# A helical minibinder against an IS110 family transposase

The target is an IS110 family transposase from Rickettsieae, possibly a single domain of it.

Target sequence: MSKPILGVDVSKLDLSIALLVDKKYYQTKIDNNQQGFKMFVRWLEKHDVTKVAACMEATGSYGKSFADFLYNNGHEVSVVNPSCINAFAKNVNSG

The site spans several strands and neighbouring loops, with nonpolar residues flanked by charged ones. A 90-residue minibinder meets it through helices 2, 3 and 4.

Starting binder: MSERERISRELGEIARRAVRIFSKSPKPSYREQAEALFEAAGDFTREVIAGFLIFARRLKLEAESPSYSEAERRELRSLGRRVEELLREL

All structures and binding effects here are computed, not measured in a laboratory. Each trial mutates the template, meaning the best binder so far.

## The strand surface and its edge

Q: Suppose someone swaps in L53I. Is that an upgrade for binding?

A: No, a predicted downgrade. On helix 3, Leu53 rests against target Ile5, Ala18, Leu20 and Tyr25. Isoleucine gains Gly7 and a backbone hydrogen bond to Tyr25 but loses Leu20, suggesting that its earlier branching fits less well.

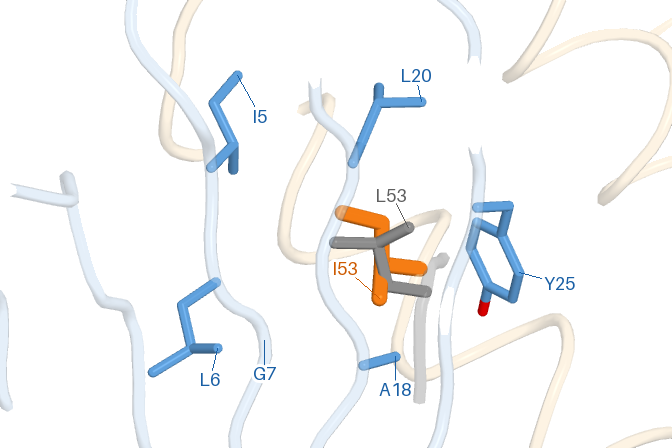
L53I near target Ile5, Leu20 and Tyr25, with the old side chain gray, the new orange and target residues blue. These views use one predicted model apiece and draw its polar contacts as dashes; some don't hold up in repeat predictions, and the text doesn't count them.

Q: For A50Q+R88Q, in which direction does binding change, if any?

A: Predicted binding deteriorates. Ala50 on helix 3 normally meets target Cys55, and Arg88 on helix 4 meets target Lys23, Lys24 and Tyr25. The variant cannot be placed reliably, and neither mutation can be singled out.

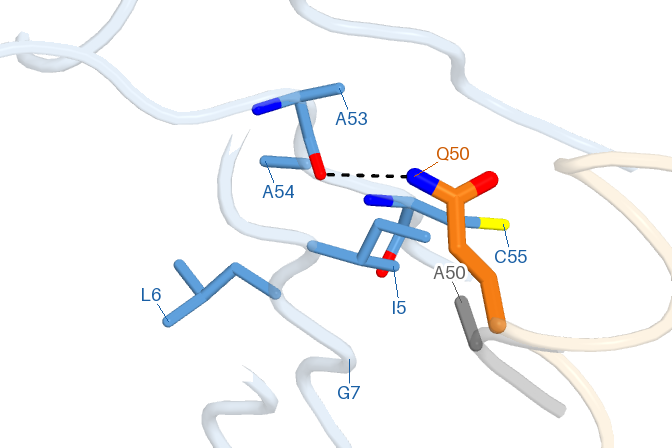
A50Q beside target Ile5, Ala53 and Cys55.

Q: What would you expect R88M to do to binding strength?

A: It is predicted to strengthen it, and joins the template. Methionine keeps arginine's contacts with target Lys23, Lys24 and Tyr25, while binder Ala36 gains target Ile85. Removing a positive charge beside two lysines plausibly helps.

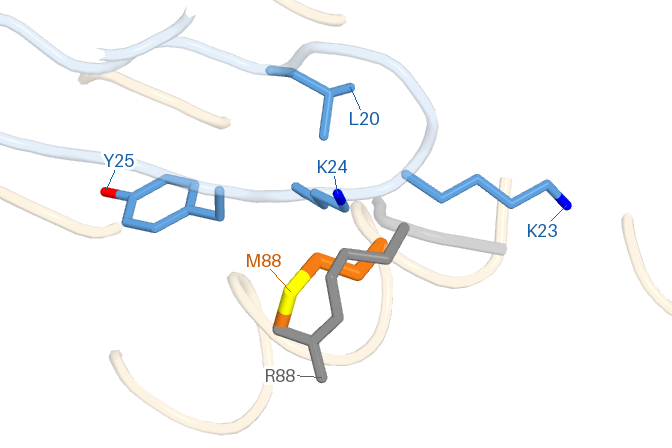
R88M beside target Lys23, Lys24 and Tyr25.

## Helix 2 and the neighbouring strand contacts

Q: How does A36Q affect recognition of the target?

A: Modelled recognition is essentially the same, so Ala36 stays. Glutamine trades contact with target Ile85 for packing and a backbone hydrogen bond at target Pro82, apparently an even exchange.

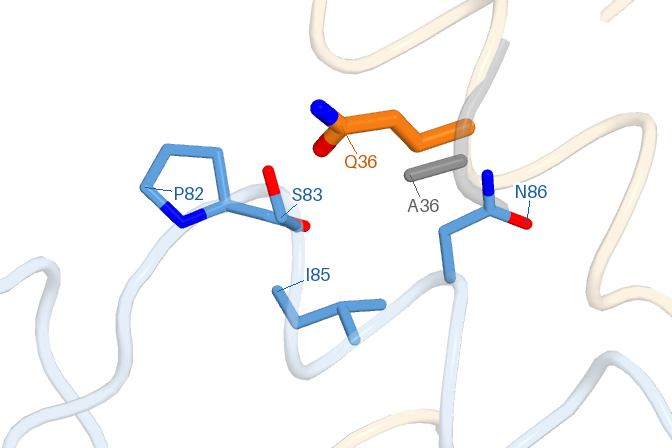
A36Q near target Pro82 and Ile85.

Q: Does L37A make this a weaker binder?

A: Yes, far weaker in the prediction. Leu37 only grazes target Ile85, and alanine makes no lasting contact. So small a loss hardly explains the result; leucine may support the binder's own fold.

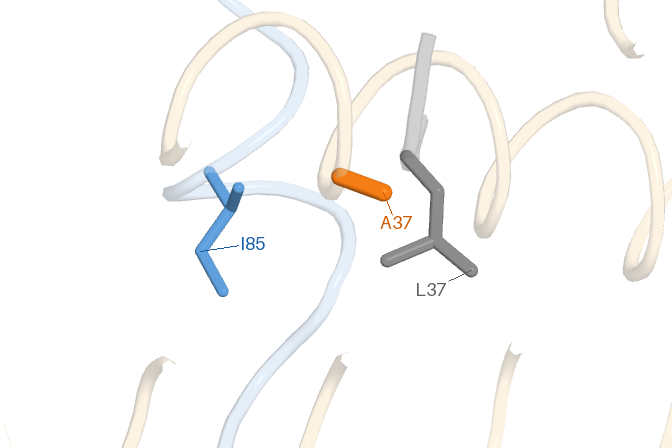
L37A near target Ile85.

Q: Which way does affinity move with Y30K?

A: Computed affinity moves downward. Tyr30 on helix 2 brushes target Asp9, whereas lysine finds no steady partner despite its complementary charge. The contacts leave the drop largely unexplained.

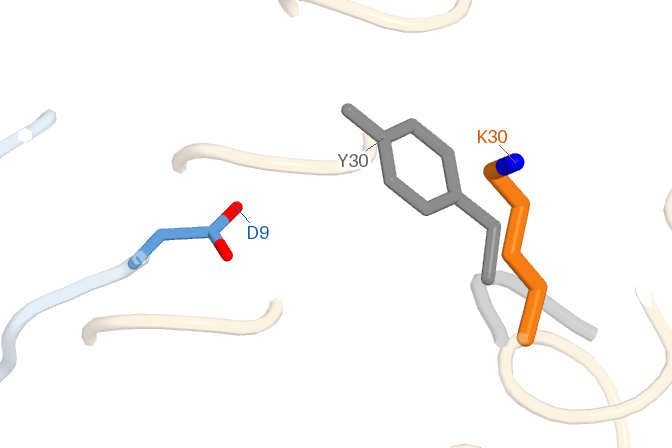
Y30K near target Asp9.

Q: Would swapping in L53K be an upgrade?

A: No, a large predicted downgrade, with no dependable placement on the target. Leucine's partners on the strands, including target Ile5, Ala18 and Leu20, are largely nonpolar, so burying a charge there is probably costly.

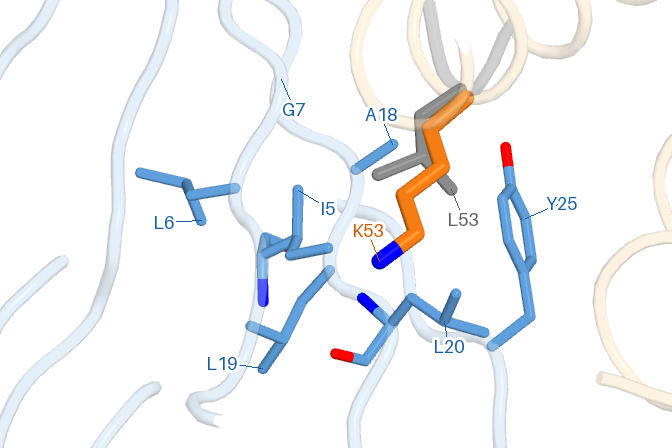
L53K laid onto the earlier design's pose, near target Ile5, Ala18, Leu20 and Tyr25.

Q: For L37E, what is the direction of any change in binding?

A: Downward, by prediction. Glutamate replaces the faint touch on target Ile85 with a salt bridge to target Lys90. The binder shifts, gaining contacts at target Phe88 and Tyr25 while its Ala36 leaves Ile85. As with L37A, losing nonpolar bulk may be what matters.

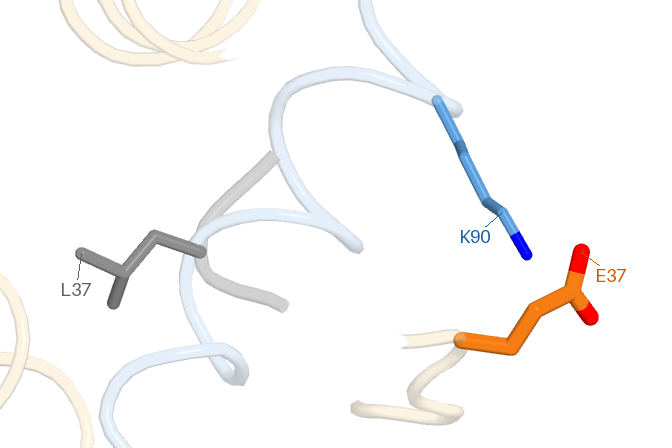
L37E near target Lys90, with the old binder laid onto the new pose.

Q: What, if anything, should Q33S do to binding strength?

A: It is expected to strengthen it, and is carried forward. Gln33 on helix 2 has no stable partner, but serine hydrogen-bonds to target Glu57 and nestles against Pro82. The shorter polar side chain seems to suit this spacing.

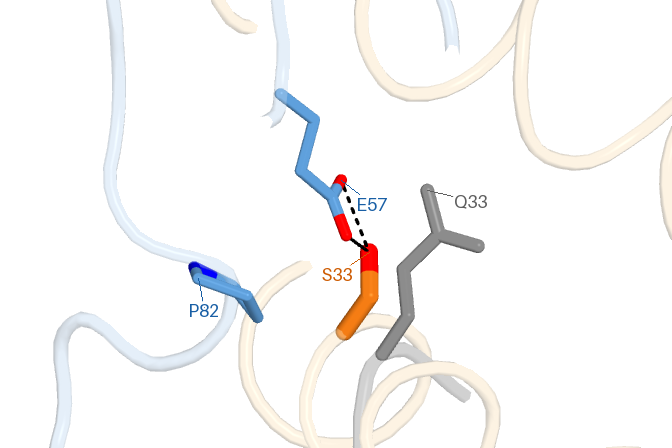
Q33S beside target Glu57 and Pro82.

## Along helix 3

Q: What effect does R57M+E84K have on recognition?

A: Predicted recognition improves, and both mutations enter the template. Arg57 touches only target Gln27, while methionine also lies across Ser16, Ile17 and Ala18. Binder Leu53 gains target Gly7, and position 84 on helix 4 keeps target Tyr25. Broader strand packing is a plausible cause, though the charge reversal may contribute.

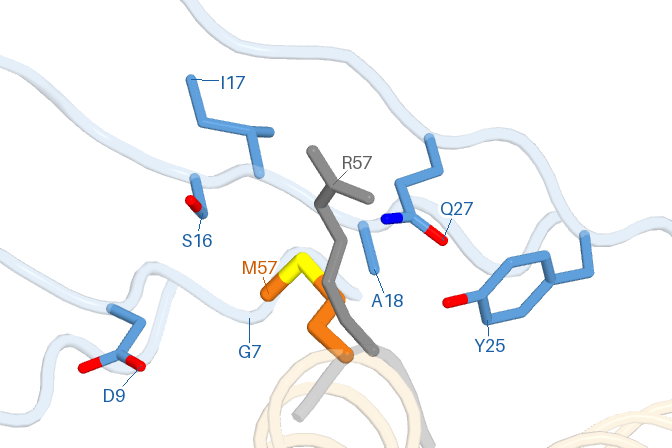
R57M beside target Ser16, Ile17, Ala18 and Gln27.

Q: Does A50P weaken binding?

A: Yes, the modelled binding is far weaker. Proline keeps target Cys55 and adds Ile5, but binder Arg46 loses its salt bridge to target Glu76. Proline lacks a backbone amide hydrogen and probably strains helix 3, outweighing the contacts gained elsewhere.

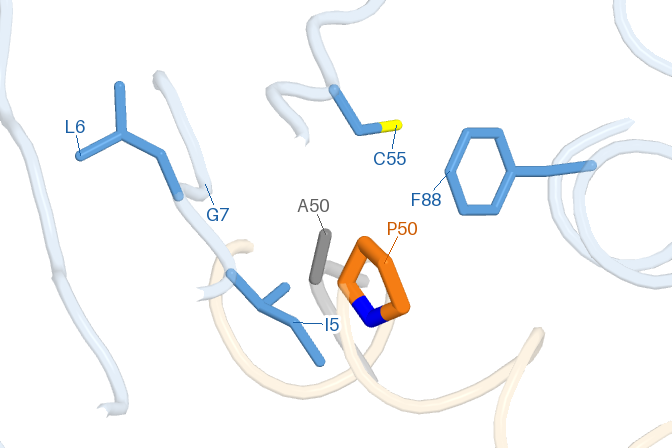
A50P near target Ile5 and Cys55.

Q: In which direction does R58N move affinity?

A: Sharply downward in the prediction. Arg58 forms salt bridges with target Asp9 and Glu57, which the shorter, neutral asparagine scarcely reaches. This acidic pair appears to call for a long, positive side chain.

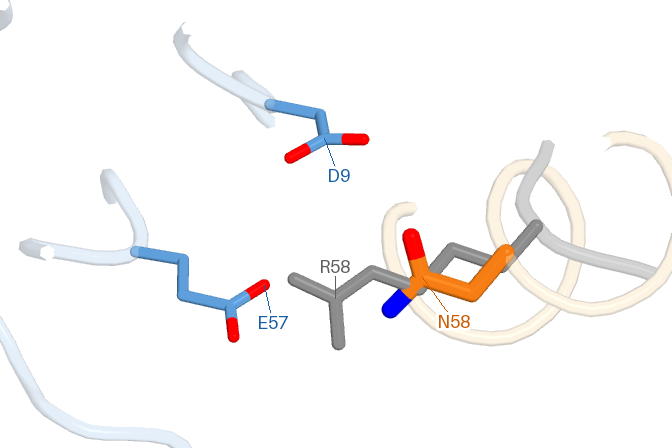
R58N near target Asp9 and Glu57.

## Across the loops and strands

Q: Suppose S29E is introduced. Is it an upgrade?

A: No, more of a predicted wash, and Ser29 remains. Either side chain on helix 2 leans on target Pro82, and the added charge finds no partner.

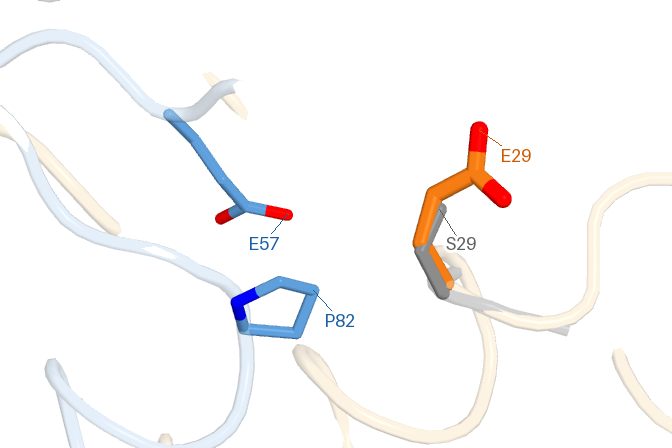
S29E near target Glu57 and Pro82.

Q: For E47D, which way does binding change, if at all?

A: Computed binding shows no clear change, so Glu47 stays on helix 3. Aspartate retains target Cys55 and exchanges Phe88 for a hydrogen bond to Ser78, while binder Ser29 leaves target Pro82. Gains and losses seem to cancel.

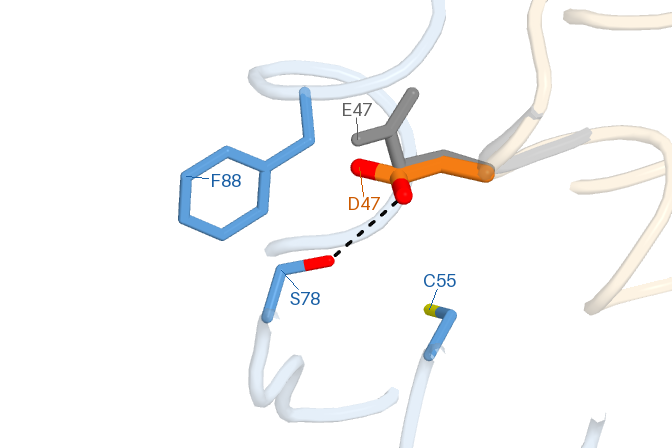
E47D near target Cys55, Ser78 and Phe88.

Q: What would you expect of binding strength with A50L+E89S?

A: It is predicted to weaken greatly. Leu50 adds target Ile5 to the Cys55 contact, but among other rearrangements binder Ile49 loses Ile5 and binder Ile54 loses target Val8. Position 89 on helix 4 skims target Lys23 either way. Crowding at position 50 is plausible, although the mutations are not tested separately.

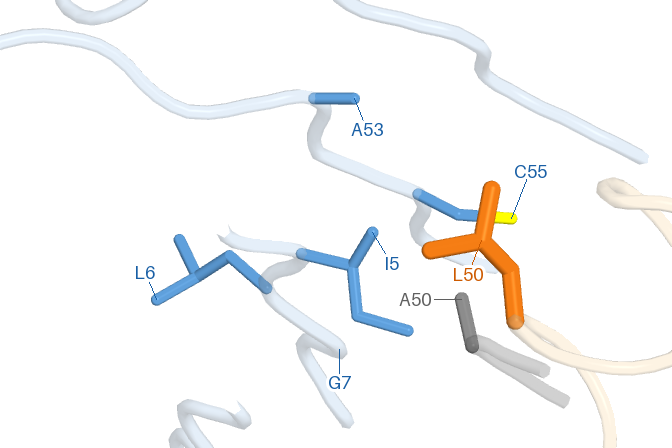
A50L near target Ile5 and Cys55.

Q: How does L90G affect recognition?

A: Predicted recognition looks essentially the same, and the template keeps Leu90. This terminal residue hardly reaches target Lys23, so glycine has little to lose. New helix 2 contacts with target Pro82 and Phe88 bring no evident benefit.

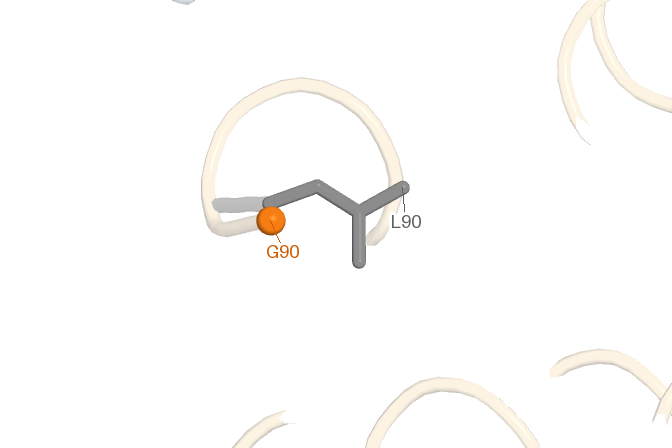
L90G, with no target residue close enough to draw.

Q: Does Y30Q make the binder weaker?

A: Yes, far weaker by prediction. The light touch on target Asp9 disappears, as does binder Ser29's contact with target Pro82. Since lysine also fares worse, the aromatic ring may help position helix 2, something these contacts cannot establish.

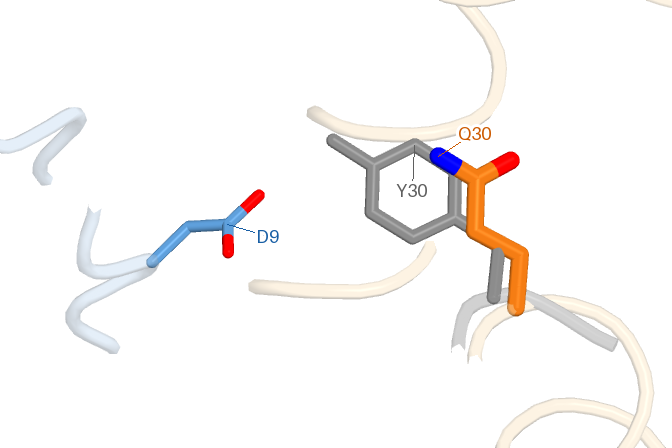
Y30Q near target Asp9.

Q: Which way does affinity move with R46D+G51R+L59F+K60E?

A: Predicted affinity moves upward, and all four helix 3 mutations join the template. Asp46 keeps target Ile5 and Ala53 but switches the salt bridge from Glu76 to Lys3, leaving Glu76 as its like-charged neighbour instead of Lys3. Arg51 bridges to target Glu57, where glycine has no contact. Glu60 hydrogen-bonds to target Gln27, which lysine only grazes. Position 59 has no steady target contact either way, and binder Leu53 loses target Gly7. Better polar pairing may explain the gain, but no single mutation can claim it.

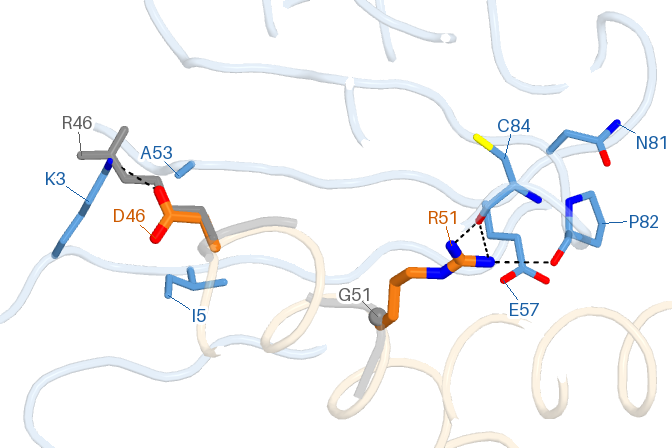
R46D and G51R near target Lys3, Ile5, Ala53 and Glu57.

## The whole interface

The best design carries Q33S+R46D+G51R+R57M+L59F+K60E+E84K+R88M. It is predicted to bind far better than the start, with a confidently modelled interface.

Final binder: MSERERISRELGEIARRAVRIFSKSPKPSYRESAEALFEAAGDFTDEVIARFLIFAMRFELEAESPSYSEAERRELRSLGRRVKELLMEL

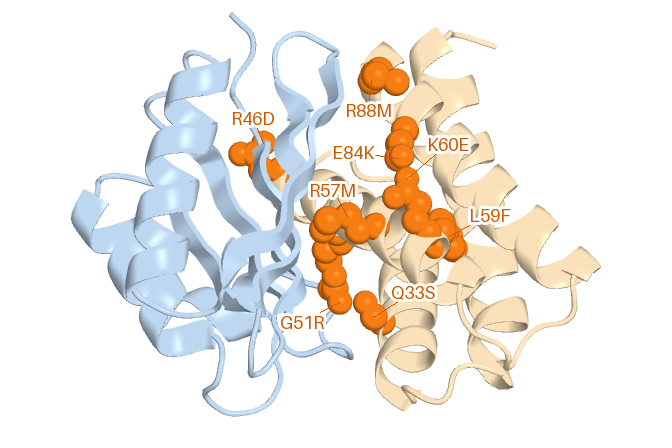
The final complex, with the target pale blue, the binder pale orange and side chains differing from the start as orange spheres.

The predictions favor a nonpolar face on helix 3 against the target's strands: Ile49, a small Ala50, Leu53 and Ile54. On helix 4, they favor neutral Met88 beside the target's lysines. Around this centre, they favor long, positive Arg58 at target Asp9 and Glu57, and short, polar Ser33 at Glu57. Binder Met57, Asp46, Arg51 and Glu60 extend the packing and polar pairing, though each is supported only in combination.

The predictions also favor keeping binder Tyr30 and Leu37 despite their scant target contact. They argue against lysine or isoleucine at position 53, proline and probably bulk at 50, and a short, neutral residue at 58.